Nanobody design against a DUF995 domain-containing protein from Eikenella

The chemical problem at this site was a mixed surface. Strands rich in aromatic side chains lay beside loops bearing lysines and small polar residues, so a binder had to cover greasy rings without stranding charges or hydrogen-bonding groups. The target was a DUF995 domain-containing protein from Eikenella, possibly just one domain of it, and the binder was a nanobody.

Target sequence: MKKYFILLLLSVSLSTAAMPDINFSGNWSWASKPLWRSPENLYSFTLNLIQQGNTVSGEWAHIQSDNIIKAHGKVRGYIQHGRLTLEYCTENSGNLYKYKPCPQYEQFNGYYVLQSDGHLQEYIQNSTKPSVYHPSLNYNKQ

Starting nanobody: QVQLQESGGGLVQPGGSLRLSCAASGTDYVFRFMGWYRQAPGKERELVASIDKINIPFYAESVEGRFTISRDNVKNTLYLQMNSLKPEDTAMYYCRDYTTDSWGQGTQVTVSS

Folding the sequences together gives this model.
Amino acid sequence: MKKYFILLLLSVSLSTAAMPDINFSGNWSWASKPLWRSPENLYSFTLNLIQQGNTVSGEWAHIQSDNIIKAHGKVRGYIQHGRLTLEYCTENSGNLYKYKPCPQYEQFNGYYVLQSDGHLQEYIQNSTKPSVYHPSLNYNKQ
Amino acid sequence: QVQLQESGGGLVQPGGSLRLSCAASGTDYVFRFMGWYRQAPGKERELVASIDKINIPFYAESVEGRFTISRDNVKNTLYLQMNSLKPEDTAMYYCRDYTTDSWGQGTQVTVSS
């Protein structure tokens, strides 16, 4: 909904004396809309983050219906100018296909911001215009 | 709003192969959380394969090892390579963009001798 429009926060916060507390810690979740009468098609992606200063660590999970974890792993990252940048690695938990196995991390080509409504908004880098980013998953805090 | 259009369906013999395409239109390329679903007559629409934002694919057990989901970021196109097709793969196949909850119109796949 509110693609913020982080633009307003970013433009203001970068030059003002009062910055909001930026705290990415939390259990963040995005879920697909379920199909009518077909809950096994529900997907969710979760980020369980712990912020310590300007560094962030935590875990990610890709969950299918009935809380079946299809993939999971670890994240680490840092905060710069109100934007969180993460790296991902995968811990094998079933029949999942590869990304770099932990502890080898792979850079996520994007960033995250906290929206004023309390959501965590993910942005993904455009593949042919590297200075352009598009909104992607919008996470609720659990 | 992303508009999605599937293509590549058709009639094929058992053991054959098809490659489905799902073109996303209207804007610059954006990598998204995407999936393929199928619906056979009289059955519920079911997940076939998905690919998440960090390029991790998932497959239904019935298609694992035979189908491959992939994406061309330059062409903004999602693919489903279907090998070793069986009569039970006969269905209307749909692509879905989970980010916007958008669906295509579908492309028919019929596997029959």
């Amino acid at each position: 909904m509110k693609k913020y429009f982080i633009l307003l926060l970013l433009s203001v916060s970068l030059s003002t004396a009062a910055m909001p507390d930026i705290n990415f810690s939390g259990n963040w979740s995005w879920a697909s809309k379920p199909l009518w009468r077909s809950p096994e098609n529900l997907y969710s992606f979760t980020l369980n983050l712990i912020q310590q200063g300007n560094t962030v660590s935590g875990e990610w999970a890709h969950i299918q219906s009935d809380n079946i974890i299809k993939a999971h792993g670890k994240v680490r990252g840092y905060i710069q100018h109100g934007r969180l940048t993460l790296e991902y690695c995968t811990e094998n938990s079933g029949n999942l296909y590869k990304y770099k196995p932990c502890p080898q991390y792979e850079q996520f080509n994007g960033y995250y911001v906290l929206q004023s409504d309390g959501h965590l908004q993910e942005y993904i880098q455009n593949s042919t215009k590297p200075s352009v980013y598009h909104p992607s998953l919008n996470y609720n805090k659990q | 709003q992303v508009q999605l259009q599937e293509s590549g369906g058709g009639l094929v013999q058992p053991g054959g192969s098809l490659r489905l395409s799902c073109a996303a239109s209207g804007t610059d390329y954006v990598f998204r959380f995407m999936g393929w679903y199928r619906q056979a007559p009289g059955k519920e629409r079911e997940l076939v394969a998905s690919i998440d934002k960090i390029n991790i694919p998932f497959y239904a057990e019935s298609v694992e090892g035979r189908f491959t989901i992939s994406r061309d970021n330059v062409k903004n196109t999602l693919y489903l390579q279907m090998n070793s097709l069986k009569p039970e793969d006969t269905a209307m196949y749909y692509c879905r963009d989970y980010t916007t909850d958008s669906w295509g119109q579908g492309t028919q796949v019929t596997v029959s001798s």

All structures and outcomes here were computed, and none was tested experimentally. Numbering runs sequentially along each chain rather than following an antibody scheme. Every swap was made in the binder, and each step was compared with the baseline, the best design up to then.

Step 1. V30E replaced a CDR1 valine that rested against target H134. When introduced into this binder, it improved predicted binding, and it joined the baseline. The glutamate kept H134, reached target I124 and N126, and hydrogen-bonded to both the side chain and backbone of target S127. A longer, polar side chain probably suited this loop, enough to offset lost framework contacts with target N41 and S127.

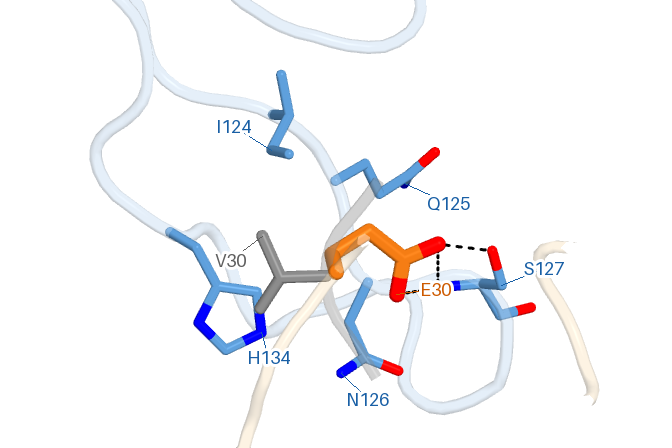
V30E near target I124, N126, S127 and H134, with the old side chain gray, the new one orange and target residues blue. Here and below, any dashes link polar atoms that lie close in one sampled model; only those that persist from model to model count as bonds in the text.

Step 2. F33W, D52V and Y59I went in together. CDR1's F33 sat against target W30, Y43, F45 and L137, while in CDR2, D52 grazed target Y43 and F45 and Y59 grazed target Y97. Once these were in the sequence, predicted affinity was far lower, and the baseline stood. No reliable binding pose emerged. Tryptophan may have crowded the aromatic cluster, but no swap could be blamed individually.

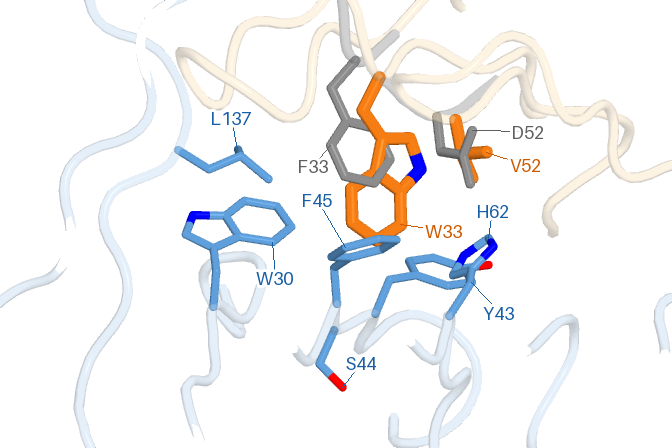
F33W and D52V with target W30, Y43, F45, H62 and L137.

Step 3. Next came I56T, Y59N and Y98R. I56 in CDR2 leaned on target W60 and A71, Y59 brushed target Y97, and Y98 in CDR3 lay against target W30, S32 and Y43. In this variant, modelled recognition was much poorer than in the baseline, and it was dropped. The complex could not be placed with confidence. Putting polar or charged groups against aromatic rings was a plausible cause.

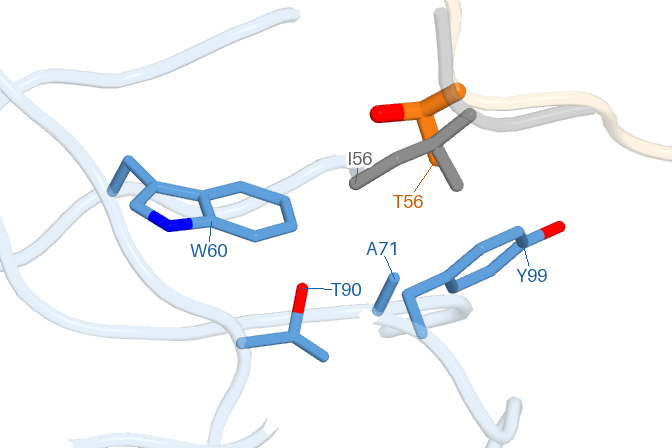
I56T, laid onto the earlier pose, with target W60, A71, T90 and Y99.

Step 4. Y29P, F33G and K53T spanned CDR1 and CDR2. Y29 skimmed target N126 and H134, and F33 occupied the aromatic cluster. K53 touched target F45 and F108, hydrogen-bonded to target Y112 and Y139, and formed a salt bridge with target E122. With this trio, predicted binding got far worse, so none was kept. There was no trustworthy pose to inspect, though shrinking two well-engaged side chains at once probably removed too much.

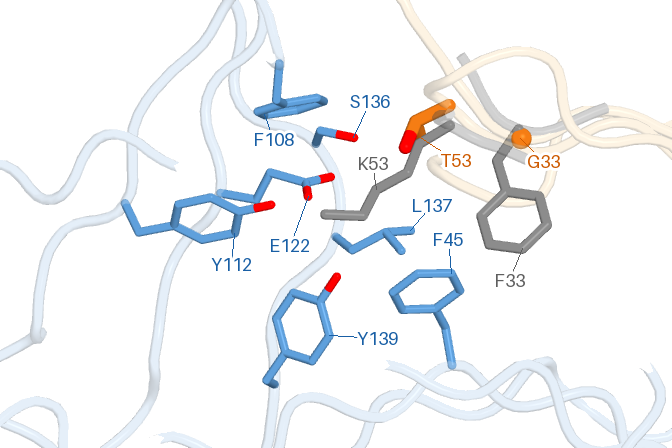
K53T and F33G, laid onto the earlier pose, with target F45, Y112, E122, L137 and Y139.

Step 5. T99V changed a CDR3 threonine that touched target S136. The swap improved computed binding and was carried forward. Valine kept that contact, while binder R32 gained a hydrogen bond to the backbone of target P135 and a contact with S136. Trading a hydroxyl for a methyl preserves shape and may have made this position cheaper to bury.

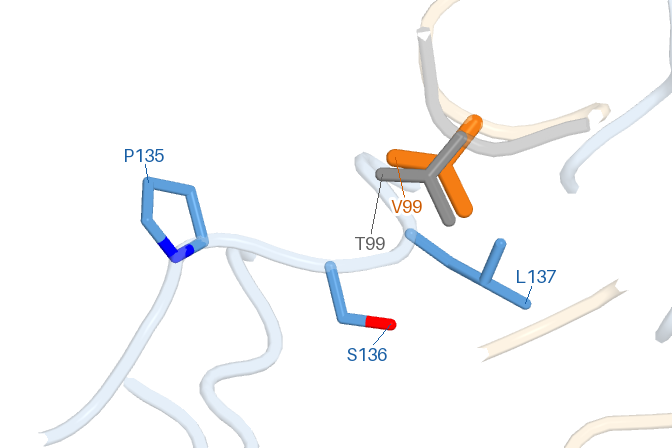
T99V beside target P135, S136 and L137.

Step 6. F31Y added a hydroxyl to a CDR1 ring that only brushed target I124. With it in the sequence, expected affinity was lower, and phenylalanine stayed. The tyrosine packed against I124 and hydrogen-bonded to target N109, but binder E30 lost target H134, and binder R32 lost its hold on target P135 and S136. The new bond apparently came at its neighbors' expense.

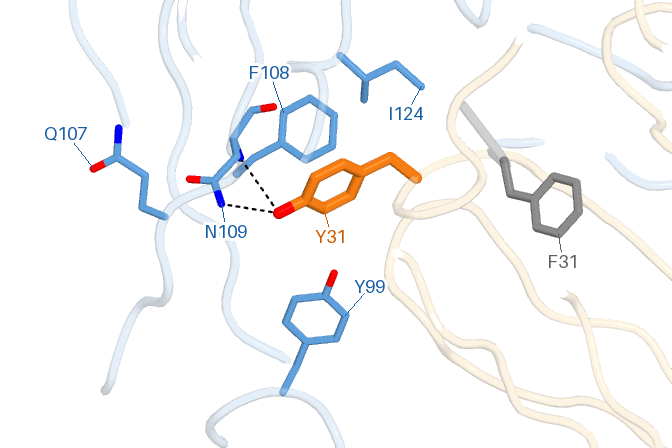
F31Y, with the old binder laid onto the new pose, near target F108, N109 and I124.

Step 7. Y29G, P57Y and D101P touched every CDR. Y29 grazed target N126 and H134, P57 nestled against target L96, Y97 and Y99, and D101 met target K33. This variant's predicted recognition was poorer than the baseline's, and it was set aside. Y57 reached only target K98, and neither G29 nor P101 held a steady contact. Any of those losses could have contributed.

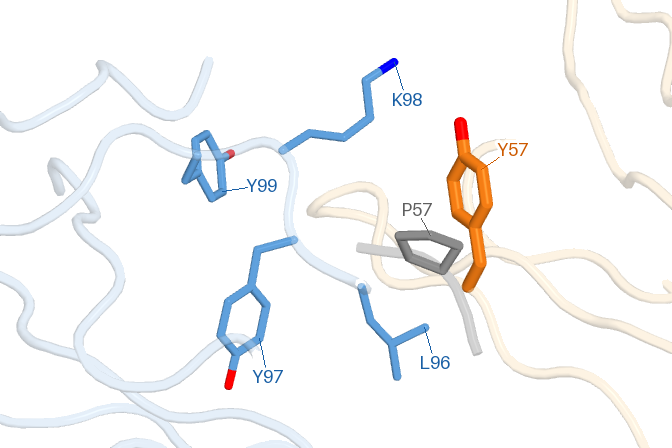
P57Y with target L96, Y97, K98 and Y99.

Step 8. D28E, K53Y and D101K altered charged residues. D28 in CDR1 paired with target K129, K53 paired with target E122 amid aromatic rings, and D101 lay against target K33. Here modelled binding got much worse, and the baseline was unchanged. No dependable pose was found. Lysine facing lysine at 101 and a bulky ring at 53 were both suspects, though neither was tested alone.

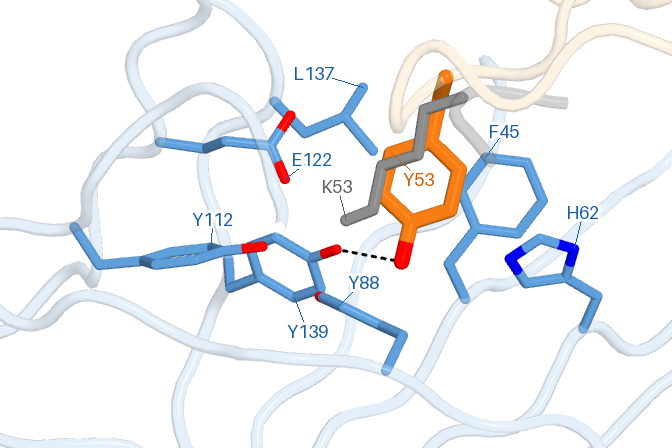
K53Y among target F45, Y88, Y112, E122 and L137.

Step 9. I56V trimmed a carbon from the side chain touching target W60, A71 and Y99. Introduced alone, it had essentially no effect on predicted binding, and isoleucine was retained. Valine gave up A71 but still met both rings, which suggested that the extra carbon contributed little.

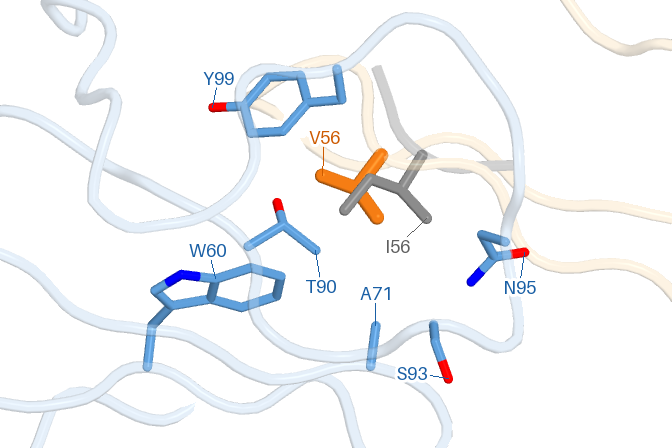
I56V near target W60, A71 and Y99.

Step 10. E30T and K53L were combined with I56V. E30 hydrogen-bonded to target S127, K53 paired with target E122 and bonded to target Y88 and Y112, and I56 touched target W60, A71 and Y99. Once all three were present, computed affinity was lower, so they were discarded. T30 touched only target I124, L53 only target F45, and V56 only target Y99, although binder R32 took over the E122 salt bridge. Since I56V alone had been neutral, the polar contacts lost at 30 or 53 were likelier causes.

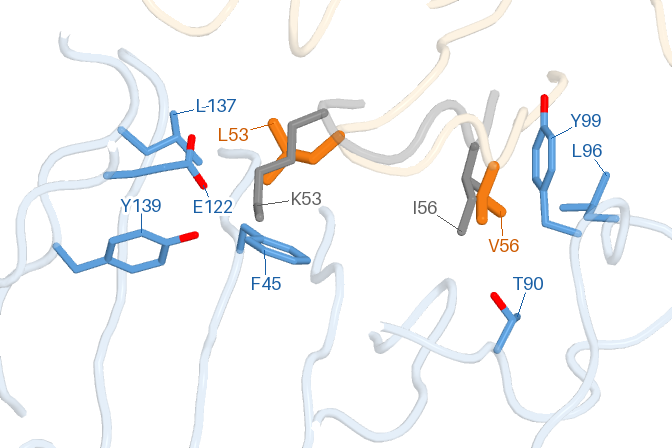
K53L and I56V with target F45, Y99, E122 and L137.

Step 11. S50T, F58R and Y98H came next. In CDR2, S50 hydrogen-bonded to target Y43 and F58 lay along target Q64 and K70, while Y98 covered target W30, S32 and Y43. Predicted recognition in this variant fell below the baseline, which remained in place. T50 made no lasting contact, H98 lost W30, and R58 bonded to Q64 but brought positive charge close to K70. Both repulsion and lost contacts may have counted.

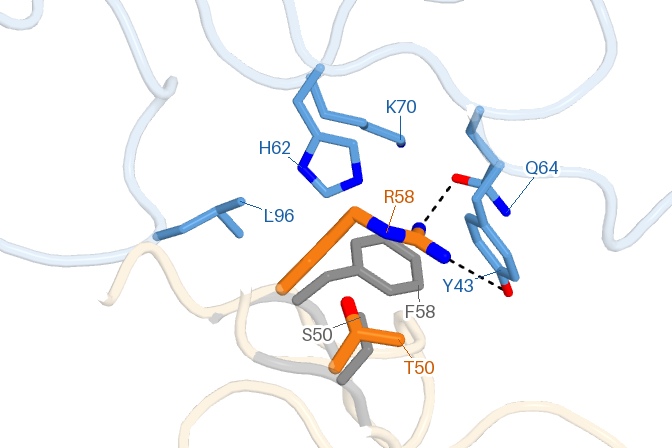
F58R and S50T with target Y43, H62, Q64 and K70.

Step 12. D28I, Y29G and I54T replaced the partner of target K129, the tyrosine skimming target N126 and H134, and a CDR2 isoleucine against target W60 and Y88. With this set, expected binding got worse, and nothing was kept. The K129 salt bridge vanished, G29 made only glancing contacts, and T54 lost W60 while touching target F45, Y88 and Y99. Binder E30 also let go of target S127, so a disturbed CDR1 was one possible explanation.

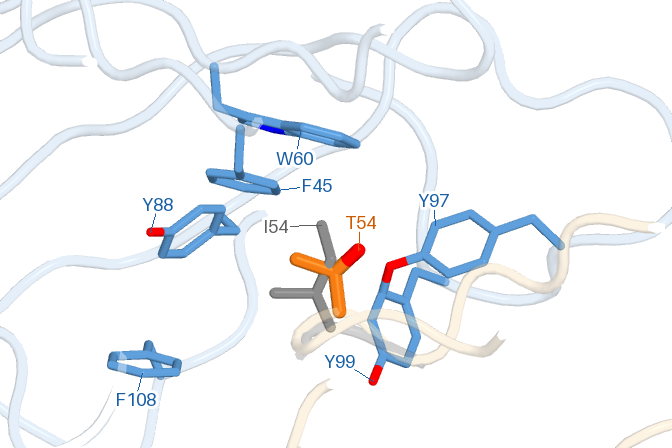
I54T among target F45, W60, Y88 and Y99.

Step 13. F31D, S50K and D101T changed residues that respectively brushed target I124, hydrogen-bonded to target Y43 and touched target K33. Together they severely impaired predicted binding and were rejected. The model settled on no convincing pose. A long, charged lysine may not have fitted where serine had, but the swaps were not separated.

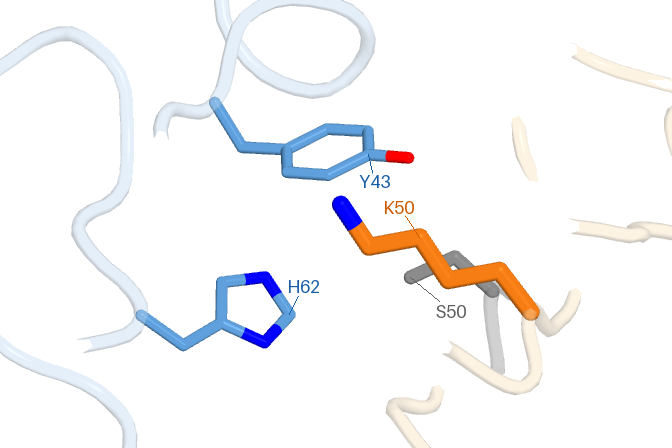
S50K beside target Y43 and H62.

Step 14. D101L replaced the aspartate against target K33. Once leucine was in the sequence, modelled affinity was lower, so aspartate stayed. Leucine still touched K33, while binder S50 lost its bond to target Y43 and binder D52 slipped from target H62. An acid probably complemented this lysine better, even though the baseline showed no steady salt bridge there.

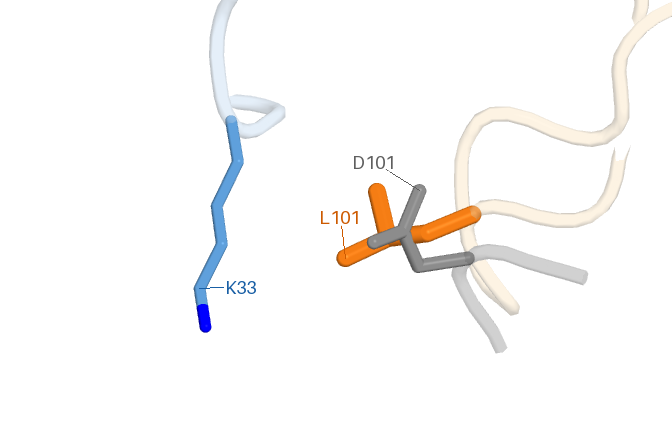
D101L beside target K33.

Step 15. D52G removed a side chain that now hydrogen-bonded to target H62. In the D52G variant, predicted recognition was poorer than in the baseline, and the swap was dropped. Glycine made no steady contact, and binder F58 shifted from target Q64 toward H62 and A71. That packing apparently could not replace the hydrogen bond, and glycine may also have loosened CDR2.

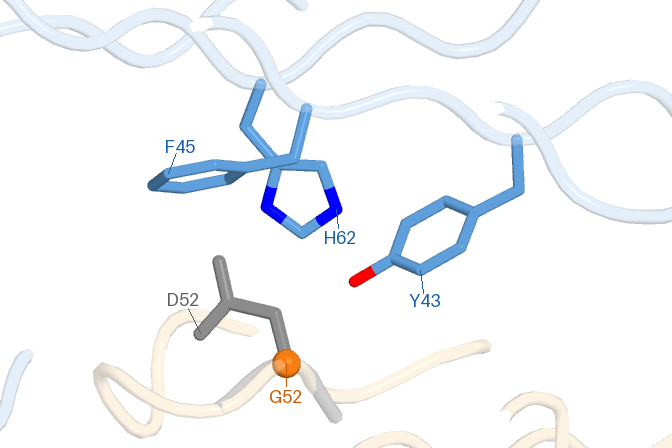
D52G with target Y43, F45 and H62.

Step 16. F33P replaced the ring lying against target W30 and Y43. With proline there, computed binding got worse, and F33 was retained. Proline touched target Y43 and L137 but missed W30, and binder E30 and R32 lost contacts too. Phenylalanine's size and flat face probably fitted this cluster, consistent with the combinations that contained tryptophan or glycine.

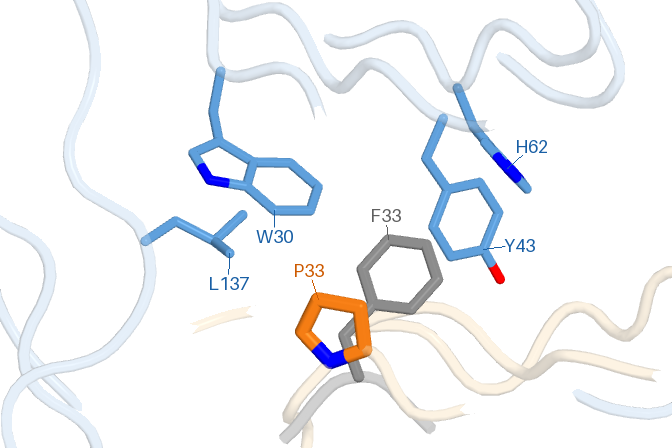
F33P with target W30, Y43, H62 and L137.

Step 17. I54F, P57I and F58T all fell in CDR2. I54 touched target W60 and Y88, P57 touched target L96, Y97 and Y99, and F58 touched target Q64 and K70. Introduced together, they improved predicted binding and became the baseline. F54 sat among target F45, W60, Y88, Y97, Y99 and F108, whereas I57 and T58 made only light contact. Filling that aromatic pocket was the most plausible gain, though I54F was never isolated.

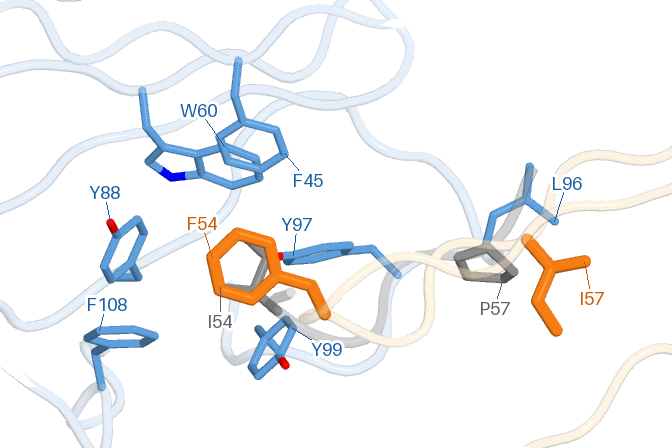
I54F and P57I with target F45, W60, Y88, Y97, Y99 and F108.

Step 18. F31I, K53P and N55D were tried together. F31 and CDR2's N55 had no steady target contact, while K53 paired with target E122 and touched target F45, I124 and L137. With these in the sequence, expected affinity was higher, and all were kept. I31 stayed clear of the target, P53 rested on F45, and D55 grazed target K98. Binder R32 took over E122 and hydrogen-bonded to target S136. That handover had also occurred in step 10, so it could not explain the gain alone. Proline may have stiffened the loop, or D55 may have benefited from the nearby lysine.

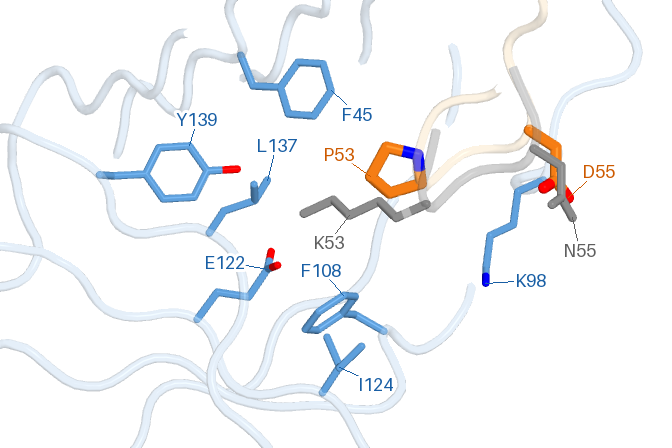
K53P and N55D with target F45, K98, E122, I124 and L137.

The best design overall carried V30E, F31I, K53P, I54F, N55D, P57I, F58T and T99V. It was predicted to bind far better than the starting nanobody, with a confidently modelled interface.

Final nanobody: QVQLQESGGGLVQPGGSLRLSCAASGTDYEIRFMGWYRQAPGKERELVASIDPFDIITYAESVEGRFTISRDNVKNTLYLQMNSLKPEDTAMYYCRDYVTDSWGQGTQVTVSS

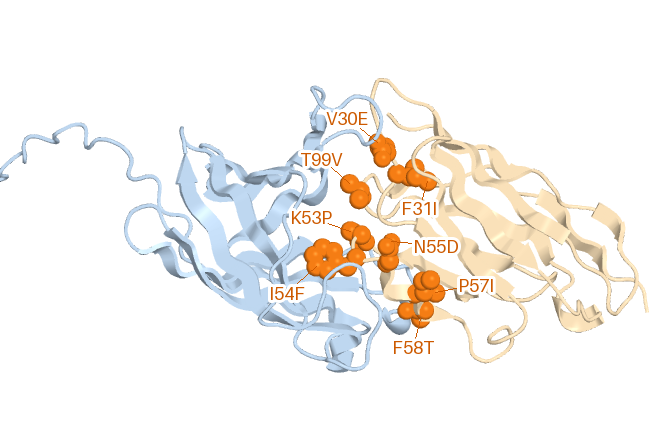
The final complex, with the target pale blue, the binder pale orange and side chains that differ from the start as orange spheres.

For this target, the predictions favored an aromatic center with matched polar groups around it. Binder position 33 suited phenylalanine against target W30, Y43 and F45, with binder Y98 also meeting Y43. Position 54 appeared to suit a ring among target W60, Y88 and Y99. Aliphatic side chains served at 56, where isoleucine and valine were comparable, and at 99, where valine beat threonine.

The favored polar residues in the binder were glutamate at 30 for target S127, aspartate at 52 for target H62, and aspartate at 101 for target K33. On less direct evidence, they included an acid at 28 for target K129, serine at 50 for target Y43, and a basic partner for target E122, supplied by either binder K53 or R32.

The predictions argued against tyrosine at 31, proline at 33, glycine at 52 and leucine at 101. More tentatively, they disfavored extra bulk at 33 or 50 and positive charge near target K33 or K70. A new hydrogen bond was no guarantee of a predicted gain when neighboring residues lost their contacts.